# Nanobody design against a bacterial DUF5615 domain-containing protein

Target: MQFIVDESSGRAVVHYLRTAGHEVLAVAEAMPEANDRDILARAMSEGRILITNDKDFGELVFRSGQGHHGVVLLRLHAESPANRVRVLMGVLQRYADRLAGHFTVATEGGVRIRPTR

Starting nanobody, numbered sequentially: EVQLAESGGGLVEPGGSLRLSCAASGRISNMFMVGWGRQAPGKQRELVATIINDDDILYVDSVKGRFTISRDNAKNTVYLQMNSLKPEDTAVYYCNANRDRPGKPGKISWGQGTQVTVSS

Co-folded model of the target and the binder:
Amino acid sequence: MQFIVDESSGRAVVHYLRTAGHEVLAVAEAMPEANDRDILARAMSEGRILITNDKDFGELVFRSGQGHHGVVLLRLHAESPANRVRVLMGVLQRYADRLAGHFTVATEGGVRIRPTR
Amino acid sequence: EVQLAESGGGLVEPGGSLRLSCAASGRISNMFMVGWGRQAPGKQRELVATIINDDDILYVDSVKGRFTISRDNAKNTVYLQMNSLKPEDTAVYYCNANRDRPGKPGKISWGQGTQVTVSS
């Protein structure tokens, strides 16, 4: 799968996805001064699923009305790198085929997947 | 840039144990993440166990309670103790590490892999 990972999600998420054999564009590496609109444009043009831990960024994506290839918003009570990876790993194990073109919110307690409008 | 060499794989019966070792050419204490992945034939690689920032340990759910990752910084070695092995644990096991270097893209170092086969 192809991902773009913003800075809020952290280095451990990038490392995990790459060790699992996914192609990852890490914003911190490739686009260090990009704003949210630049990140969205890159995700859409390259067909990448966006991983973010920033709820305001998630809201911006939803309100933009642009077609996107999928968004996973991590909404976690425990903000540790290990917890981010644990939750994301659970999402990919159970729902990988449902992420494209959907807005997904993942917490320690559950996953909600909604179609893009 | 860090070189990793795995050992300890082999053939074992279900319920058996193996201990994998990963020797590193660089200081393991300088690694942001160090751990083990695996790849079964025809399947995608998966994370098995990793140590993050020296003290956070993560396991894939399928190995929790059976596998234990540890490290010995003095010997620059990472271990994976695998107990209660099942046929579905059959894979090539790879050591991996990421040295976080400011101003440069993160790069995953991989070992060449060690085969673990669990078969009756």

All structures and binding effects here were computed rather than measured, and may be mistaken.

## Step 1

Relative to the starting baseline, F32L, L58R, N98S and I108L together were predicted to bind far worse. No reliable complex emerged. In the baseline, the binder's Leu58 (CDR2) lay against target Val85 and Arg86, so arginine there may have brought like charges together. The other replacements altered side chains that met the target helix running through Arg11 and His15, leaving the cause unresolved.

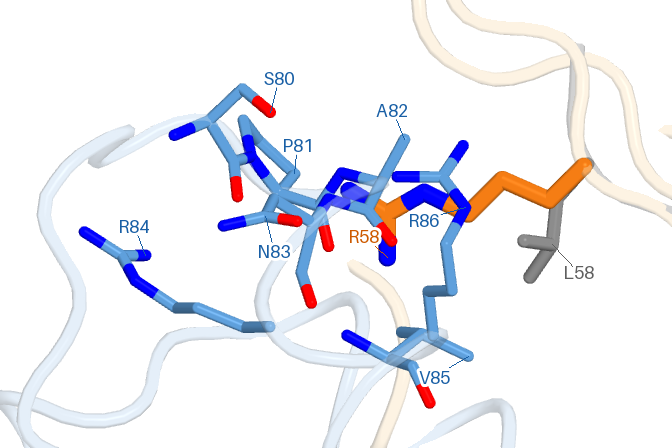
L58R, overlaid on the earlier pose near target Val85 and Arg86, with the old side chain gray, the new one orange and target residues blue. Dashes in these pictures mark polar contacts in a single prediction; the text goes by what most predictions agree on, which may be fewer bonds.

## Step 2

Logged L58Q and G106D: predicted affinity worsened sharply, with no dependable binding geometry. Glutamine put a polar group where leucine had covered target Val85. Aspartate at CDR3 position 106 added negative charge where glycine had grazed target Arg18 and Glu29. Either mismatch could have contributed.

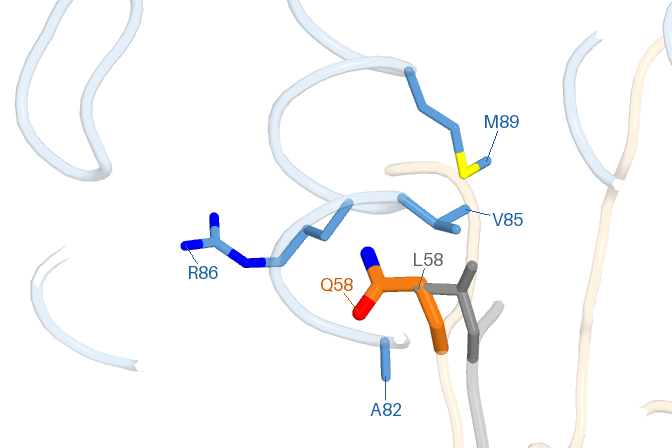
L58Q with target Ala82, Val85, Arg86 and Met89.

## Step 3

D56T, L58F, G106N and I108D were flagged as far down in predicted affinity. The binder's placement was again uncertain. Aspartate removed the hydrophobic bulk that Ile108 in CDR3 had set against target His15, Arg18 and Thr19. Every variant replacing Leu58 had fared badly, whether the newcomer was charged, polar or aromatic, but each carried other changes too.

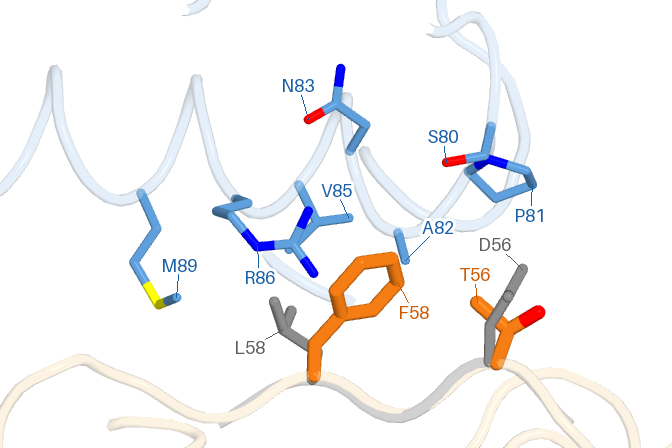
L58F and D56T, overlaid on the earlier pose near target Ala82, Val85 and Arg86.

## Step 4

F32L with P105L left the binder's modelled hold about as it was. In CDR1, Leu32 kept phenylalanine's contacts with target Arg11 and Ala12 and added His15. In CDR3, Leu105 reached target Arg11 and Val14 as well as proline's partner, Glu29. The wider contact brought no evident benefit, and the baseline stayed.

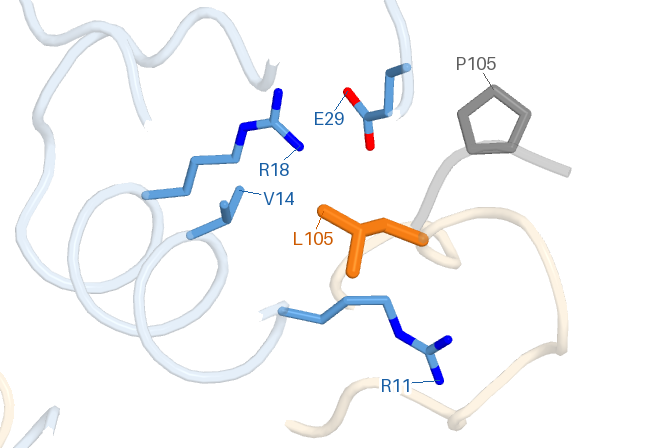
P105L near target Arg11, Val14 and Glu29, with the old binder overlaid on the new pose.

## Step 5

The affinity of the N53D, P105R variant was estimated to be lower than the baseline's. Yet Asp53 in CDR2 turned a marginal contact into a salt bridge with target Arg11, and Arg105 formed a salt bridge and a hydrogen bond with target Glu29. The binder's Phe32 lost target Ala12. Exposed charge pairs compete with water, which may explain why these did not help.

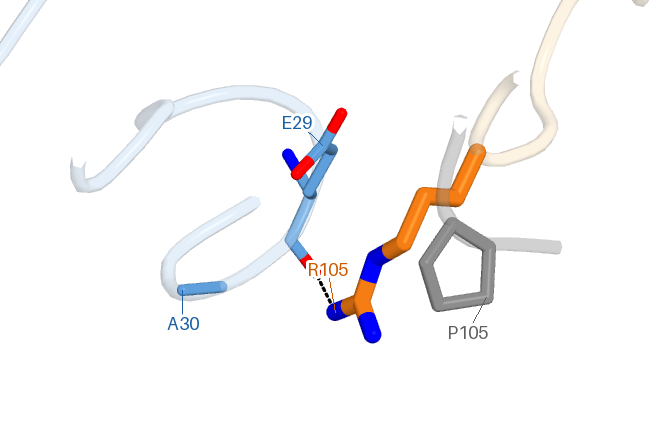
P105R with target Glu29 and Ala30.

## Step 6

In the prediction, Y59L with D100W weakened binding. Tryptophan at CDR3 position 100 still lay against target Arg11 but could not reproduce aspartate's salt bridge, a plausible cost. Leucine at CDR2 position 59 also gave up tyrosine's faint contact with target Met89.

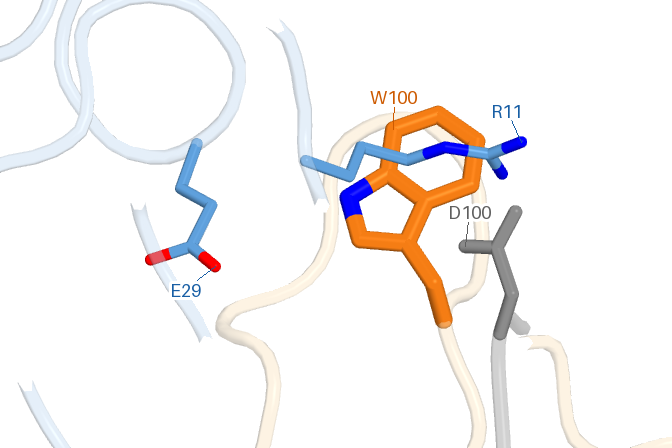
D100W with target Arg11 and Glu29.

## Step 7

Relative to the baseline, P105N with G106Y was predicted to bind better. Asn105 largely withdrew from target Glu29. Tyr106, however, reached target Arg11, Val14, Ala26 and Glu29, and its backbone hydrogen-bonded to Glu29. Filling space that glycine had left empty seemed the likeliest benefit, even though the binder's Asn98 lost its hydrogen bond to target His15. Both replacements entered the baseline.

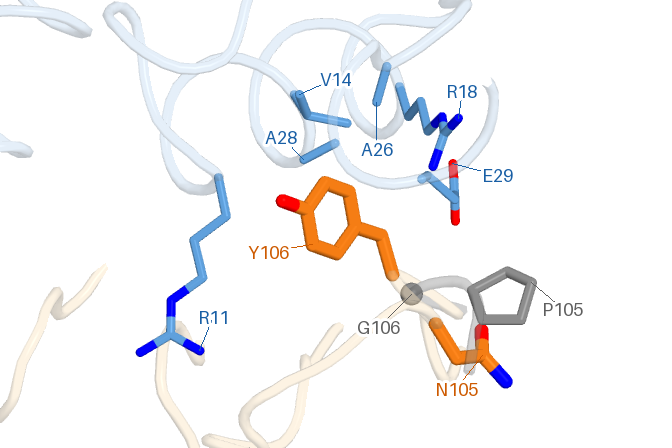
G106Y and P105N with target Arg11, Val14, Ala26 and Glu29.

## Step 8

Logged F32L and Y59F: predicted affinity worsened. Leu32 still met target Arg11 and Ala12, and Phe59, lacking tyrosine's hydroxyl, still only brushed target Met89. Farther away, the binder's Asn96 and Ile108 both lost target Thr19. This hinted at a shift in seating that the local contacts did not explain.

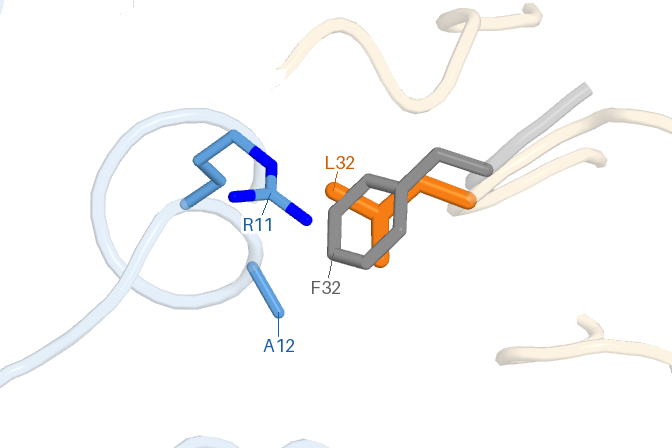
F32L with target Arg11 and Ala12.

## Step 9

F32V with Y106I was flagged as down in predicted affinity. The smaller Val32 met target Ala12 and His15 but no longer Arg11. Ile106 kept target Arg11, Val14 and the backbone hydrogen bond to Glu29, while losing tyrosine's reach to Ala26. Both replacements removed an aromatic ring, and this step alone could not separate their effects.

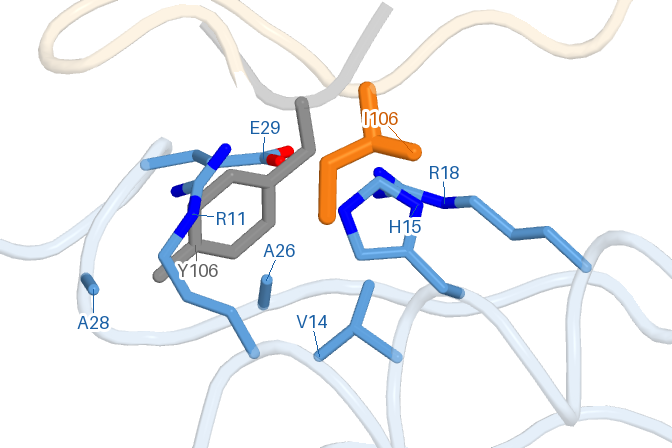
Y106I with target Arg11, Val14, Ala26 and Glu29.

## Step 10

N98G with Y106I left the modelled hold tighter than the baseline's. Glycine in CDR3 gave up most of Asn98's contact with target His15. Ile106 now lay against His15 and Val14 and kept its backbone bond to Glu29. The binder's Phe32 traded target Ala12 for His15, and its Lys104 formed a salt bridge with target Glu7.

Removing asparagine may have made room for hydrophobic side chains around the histidine. Since step 9 shared Y106I, the contrast pointed to losing Asn98, keeping Phe32, or both. The pair was carried forward.

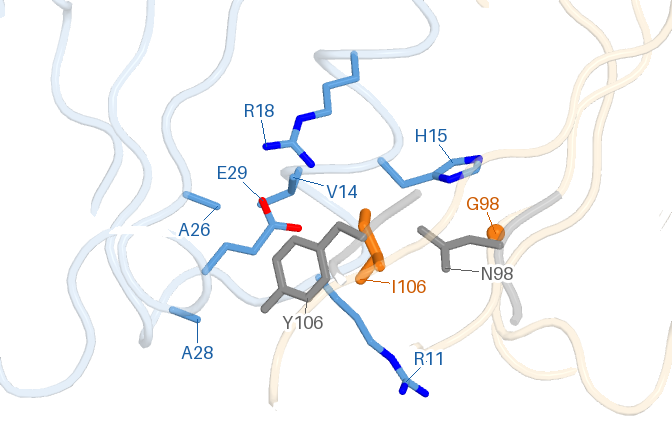
Y106I and N98G with target Val14, His15 and Glu29.

## Step 11

The affinity of the I52V, R99Q variant was estimated to be close to the baseline's. Valine, a carbon shorter than isoleucine, kept target Ala82 but lost Pro81 at CDR2 position 52. Neither arginine nor glutamine at CDR3 position 99 engaged the target consistently. The baseline was unchanged.

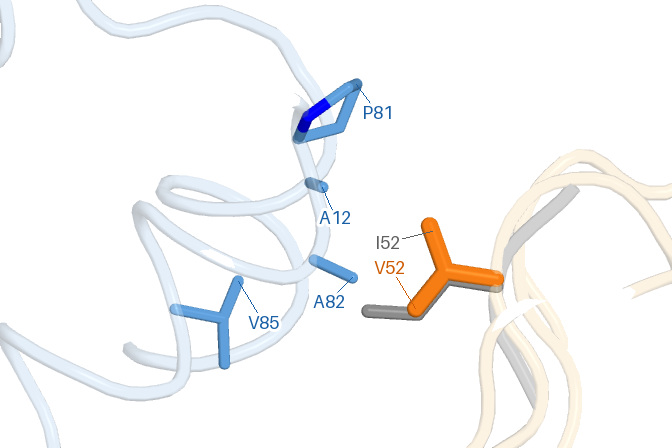
I52V with target Pro81, Ala82 and Val85.

## Step 12

Together, I52V, N53G, I57P and R99Q strengthened predicted binding. Gly53 and Pro57 in CDR2 made no lasting contact, where their predecessors had skimmed target Arg11 and Pro81, and Arg86, respectively. Gln99 stayed clear of the target. Val52, though, now met target Pro81, Ala82 and Val85. The binder's Met33 gained Val85, and Asp55 took over Ala82 from Asp56.

N53G and I57P were all that distinguished this variant from step 11. Glycine's freedom and proline's rigidity may have reshaped the loop to seat its neighbours better. All four replacements joined the baseline.

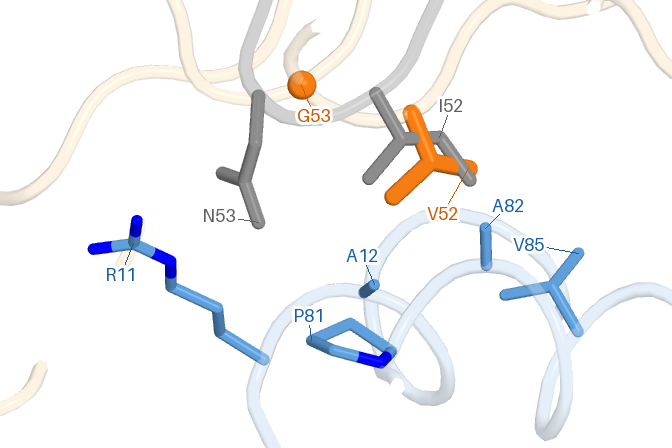
I52V and N53G with target Arg11, Pro81, Ala82 and Val85.

## Step 13

Relative to the baseline, F32I with N105P was expected to bind worse. Ile32 kept target Arg11 but met Ala12 instead of His15, while the restored Pro105 touched target Glu29 as asparagine had. The binder's Asn96 lost its hydrogen bond to His15, and its Met33 lost target Val85. A branched side chain may have covered the histidine less well than phenylalanine's ring.

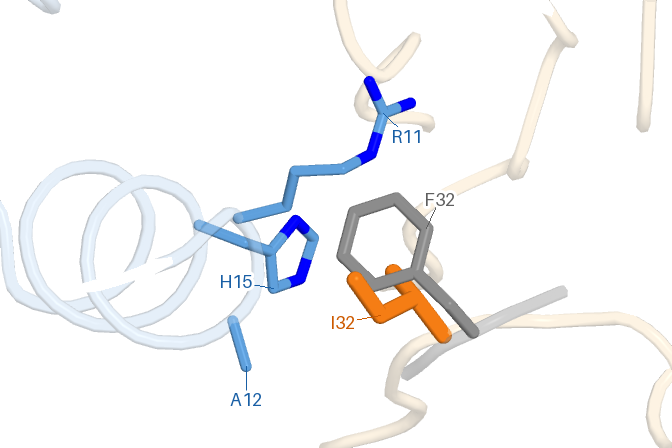
F32I with target Arg11, Ala12 and His15.

## Step 14

Logged F32I and D100A: predicted affinity worsened. Ile32 again missed target His15. Alanine, short and uncharged, lost Asp100's salt bridge and scarcely reached target Arg11. Either loss could have accounted for the decline.

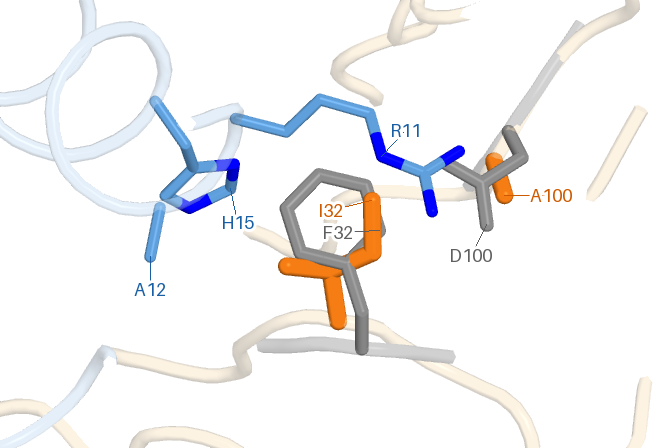
F32I and D100A with target Arg11, Ala12 and His15.

## Step 15

F32G with D100Q was flagged as down in predicted affinity. Glycine gave up Phe32's contacts with target Arg11 and His15. Glutamine stayed polar but, without aspartate's charge, made only glancing contact with target Arg11, Ala12 and His15. The binder's Ile106 also slipped from His15 toward Arg11.

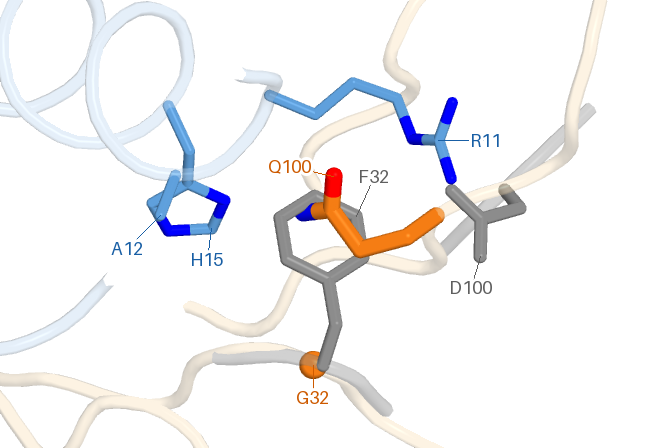
D100Q and F32G with target Arg11, Ala12 and His15.

## Step 16

M33L with V52M left the modelled hold far looser, and no credible complex was obtained. Met33 in CDR1 had spanned two target helices, touching Ala12, His15, Tyr16 and Val85, while Val52 sat against Pro81, Ala82 and Val85. Branched leucine may have lacked methionine's reach, or the longer Met52 may have crowded this shared patch.

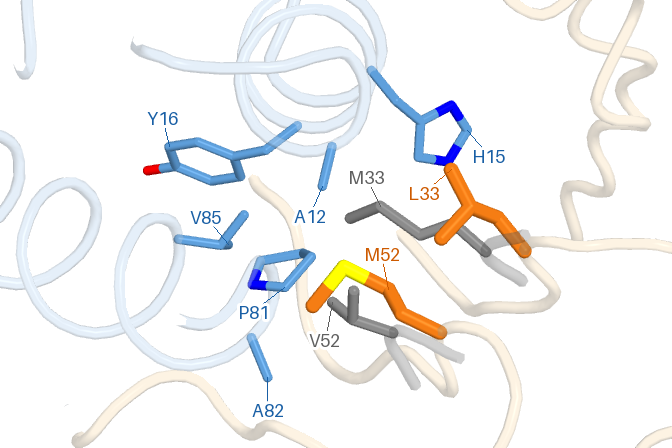
V52M and M33L with target Ala12, His15, Tyr16, Pro81, Ala82 and Val85.

## Step 17

The affinity of the K104I, I108H variant was estimated to be lower than the baseline's. Ile104 in CDR3 touched target Ala28 as lysine had. His108 hydrogen-bonded to target His15 and Arg18 and reached Val14, but lost Thr19, and the binder's Ile106 lost His15. The new polar bonds may not have repaid the lost hydrophobic contact, though removing lysine's charge could also have mattered.

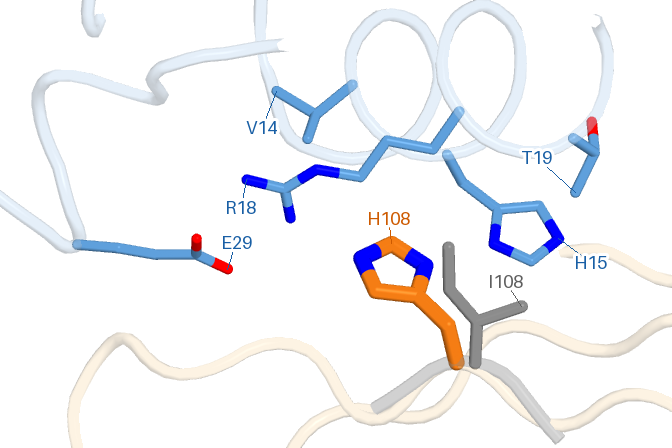
I108H with target Val14, His15, Arg18 and Thr19.

## Step 18

In the prediction, N96D with D100K greatly weakened binding. The binder found no convincing position. Asn96 in CDR3 had hydrogen-bonded to target His15 beside Thr19, and aspartate introduced a charge that might be costly to bury. Lysine replaced the acidic partner of target Arg11 with a positive, probably repulsive one.

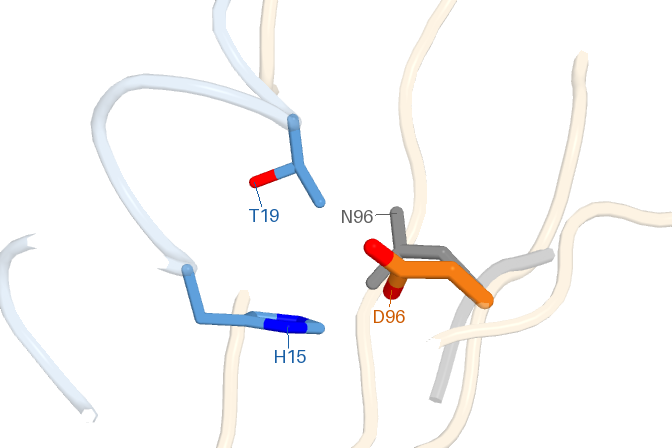
N96D, overlaid on the earlier pose near target His15 and Thr19.

## Step 19

Relative to the baseline, F32I with D55N was predicted to bind worse. Asn55 kept aspartate's contact with target Ala82. Ile32 once more exchanged target His15 for Ala12, and the binder's Asn96 lost its hydrogen bond to His15. Declines with three different partner replacements made F32I the likely common cause, though it was never tested alone.

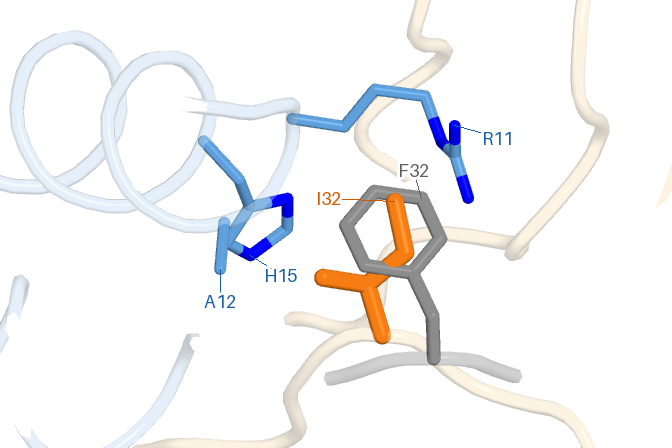
F32I with target Arg11, Ala12 and His15.

## The best design and what the target favored

The step 12 design was the best overall, with a confidently modelled interface and far better predicted binding than the start. It carried I52V, N53G, I57P, N98G, R99Q, P105N and G106I.

Final sequence: EVQLAESGGGLVEPGGSLRLSCAASGRISNMFMVGWGRQAPGKQRELVATIVGDDDPLYVDSVKGRFTISRDNAKNTVYLQMNSLKPEDTAVYYCNAGQDRPGKNIKISWGQGTQVTVSS

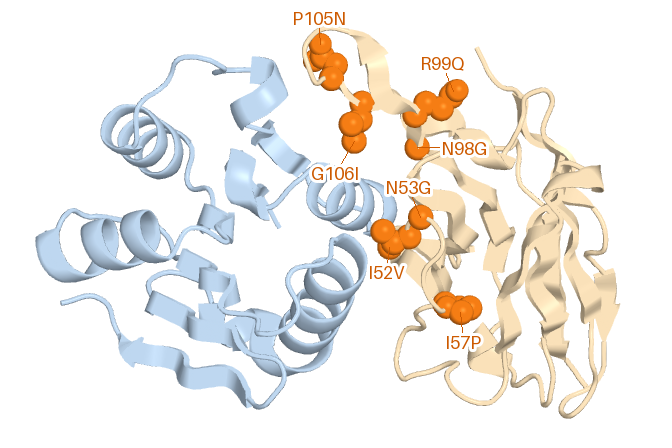
The final complex, with the target pale blue, the binder pale orange and side chains that differ from the start as orange spheres.

The predictions favored hydrophobic cover for the target helix from Arg11 to Ala20, centred on His15. In the binder, this meant aromatic Phe32, flexible Met33, Ile108 and a substantial hydrophobic residue at 106, whose backbone bonded to target Glu29. Glycine at 98 appeared to leave them room. Neutral Asn96 supplied a hydrogen bond to target His15, and acidic Asp100 paired with target Arg11.

On the target's helical surface from Pro81 to Met89, the predictions favored the binder's aliphatic Val52 and Leu58, with Gly53 and Pro57 possibly shaping their loop. The framework extended the interface: Leu47 met target Tyr16, Ala20 and Met89, Trp110 met Thr19, Val60 met Gln93, and Asp61 bonded to Gln93 and Arg94. These framework positions were never varied.

Because replacements always came in groups, the cautions remained inferences. The predictions argued against replacing the binder's Leu58, shrinking Phe32, removing the negative charge at 100, changing Met33 and Val52 together, or making position 108 polar. Extra salt bridges and hydrogen bonds did not reliably improve predicted binding, whereas the gains came alongside closer hydrophobic contact with the target's helices.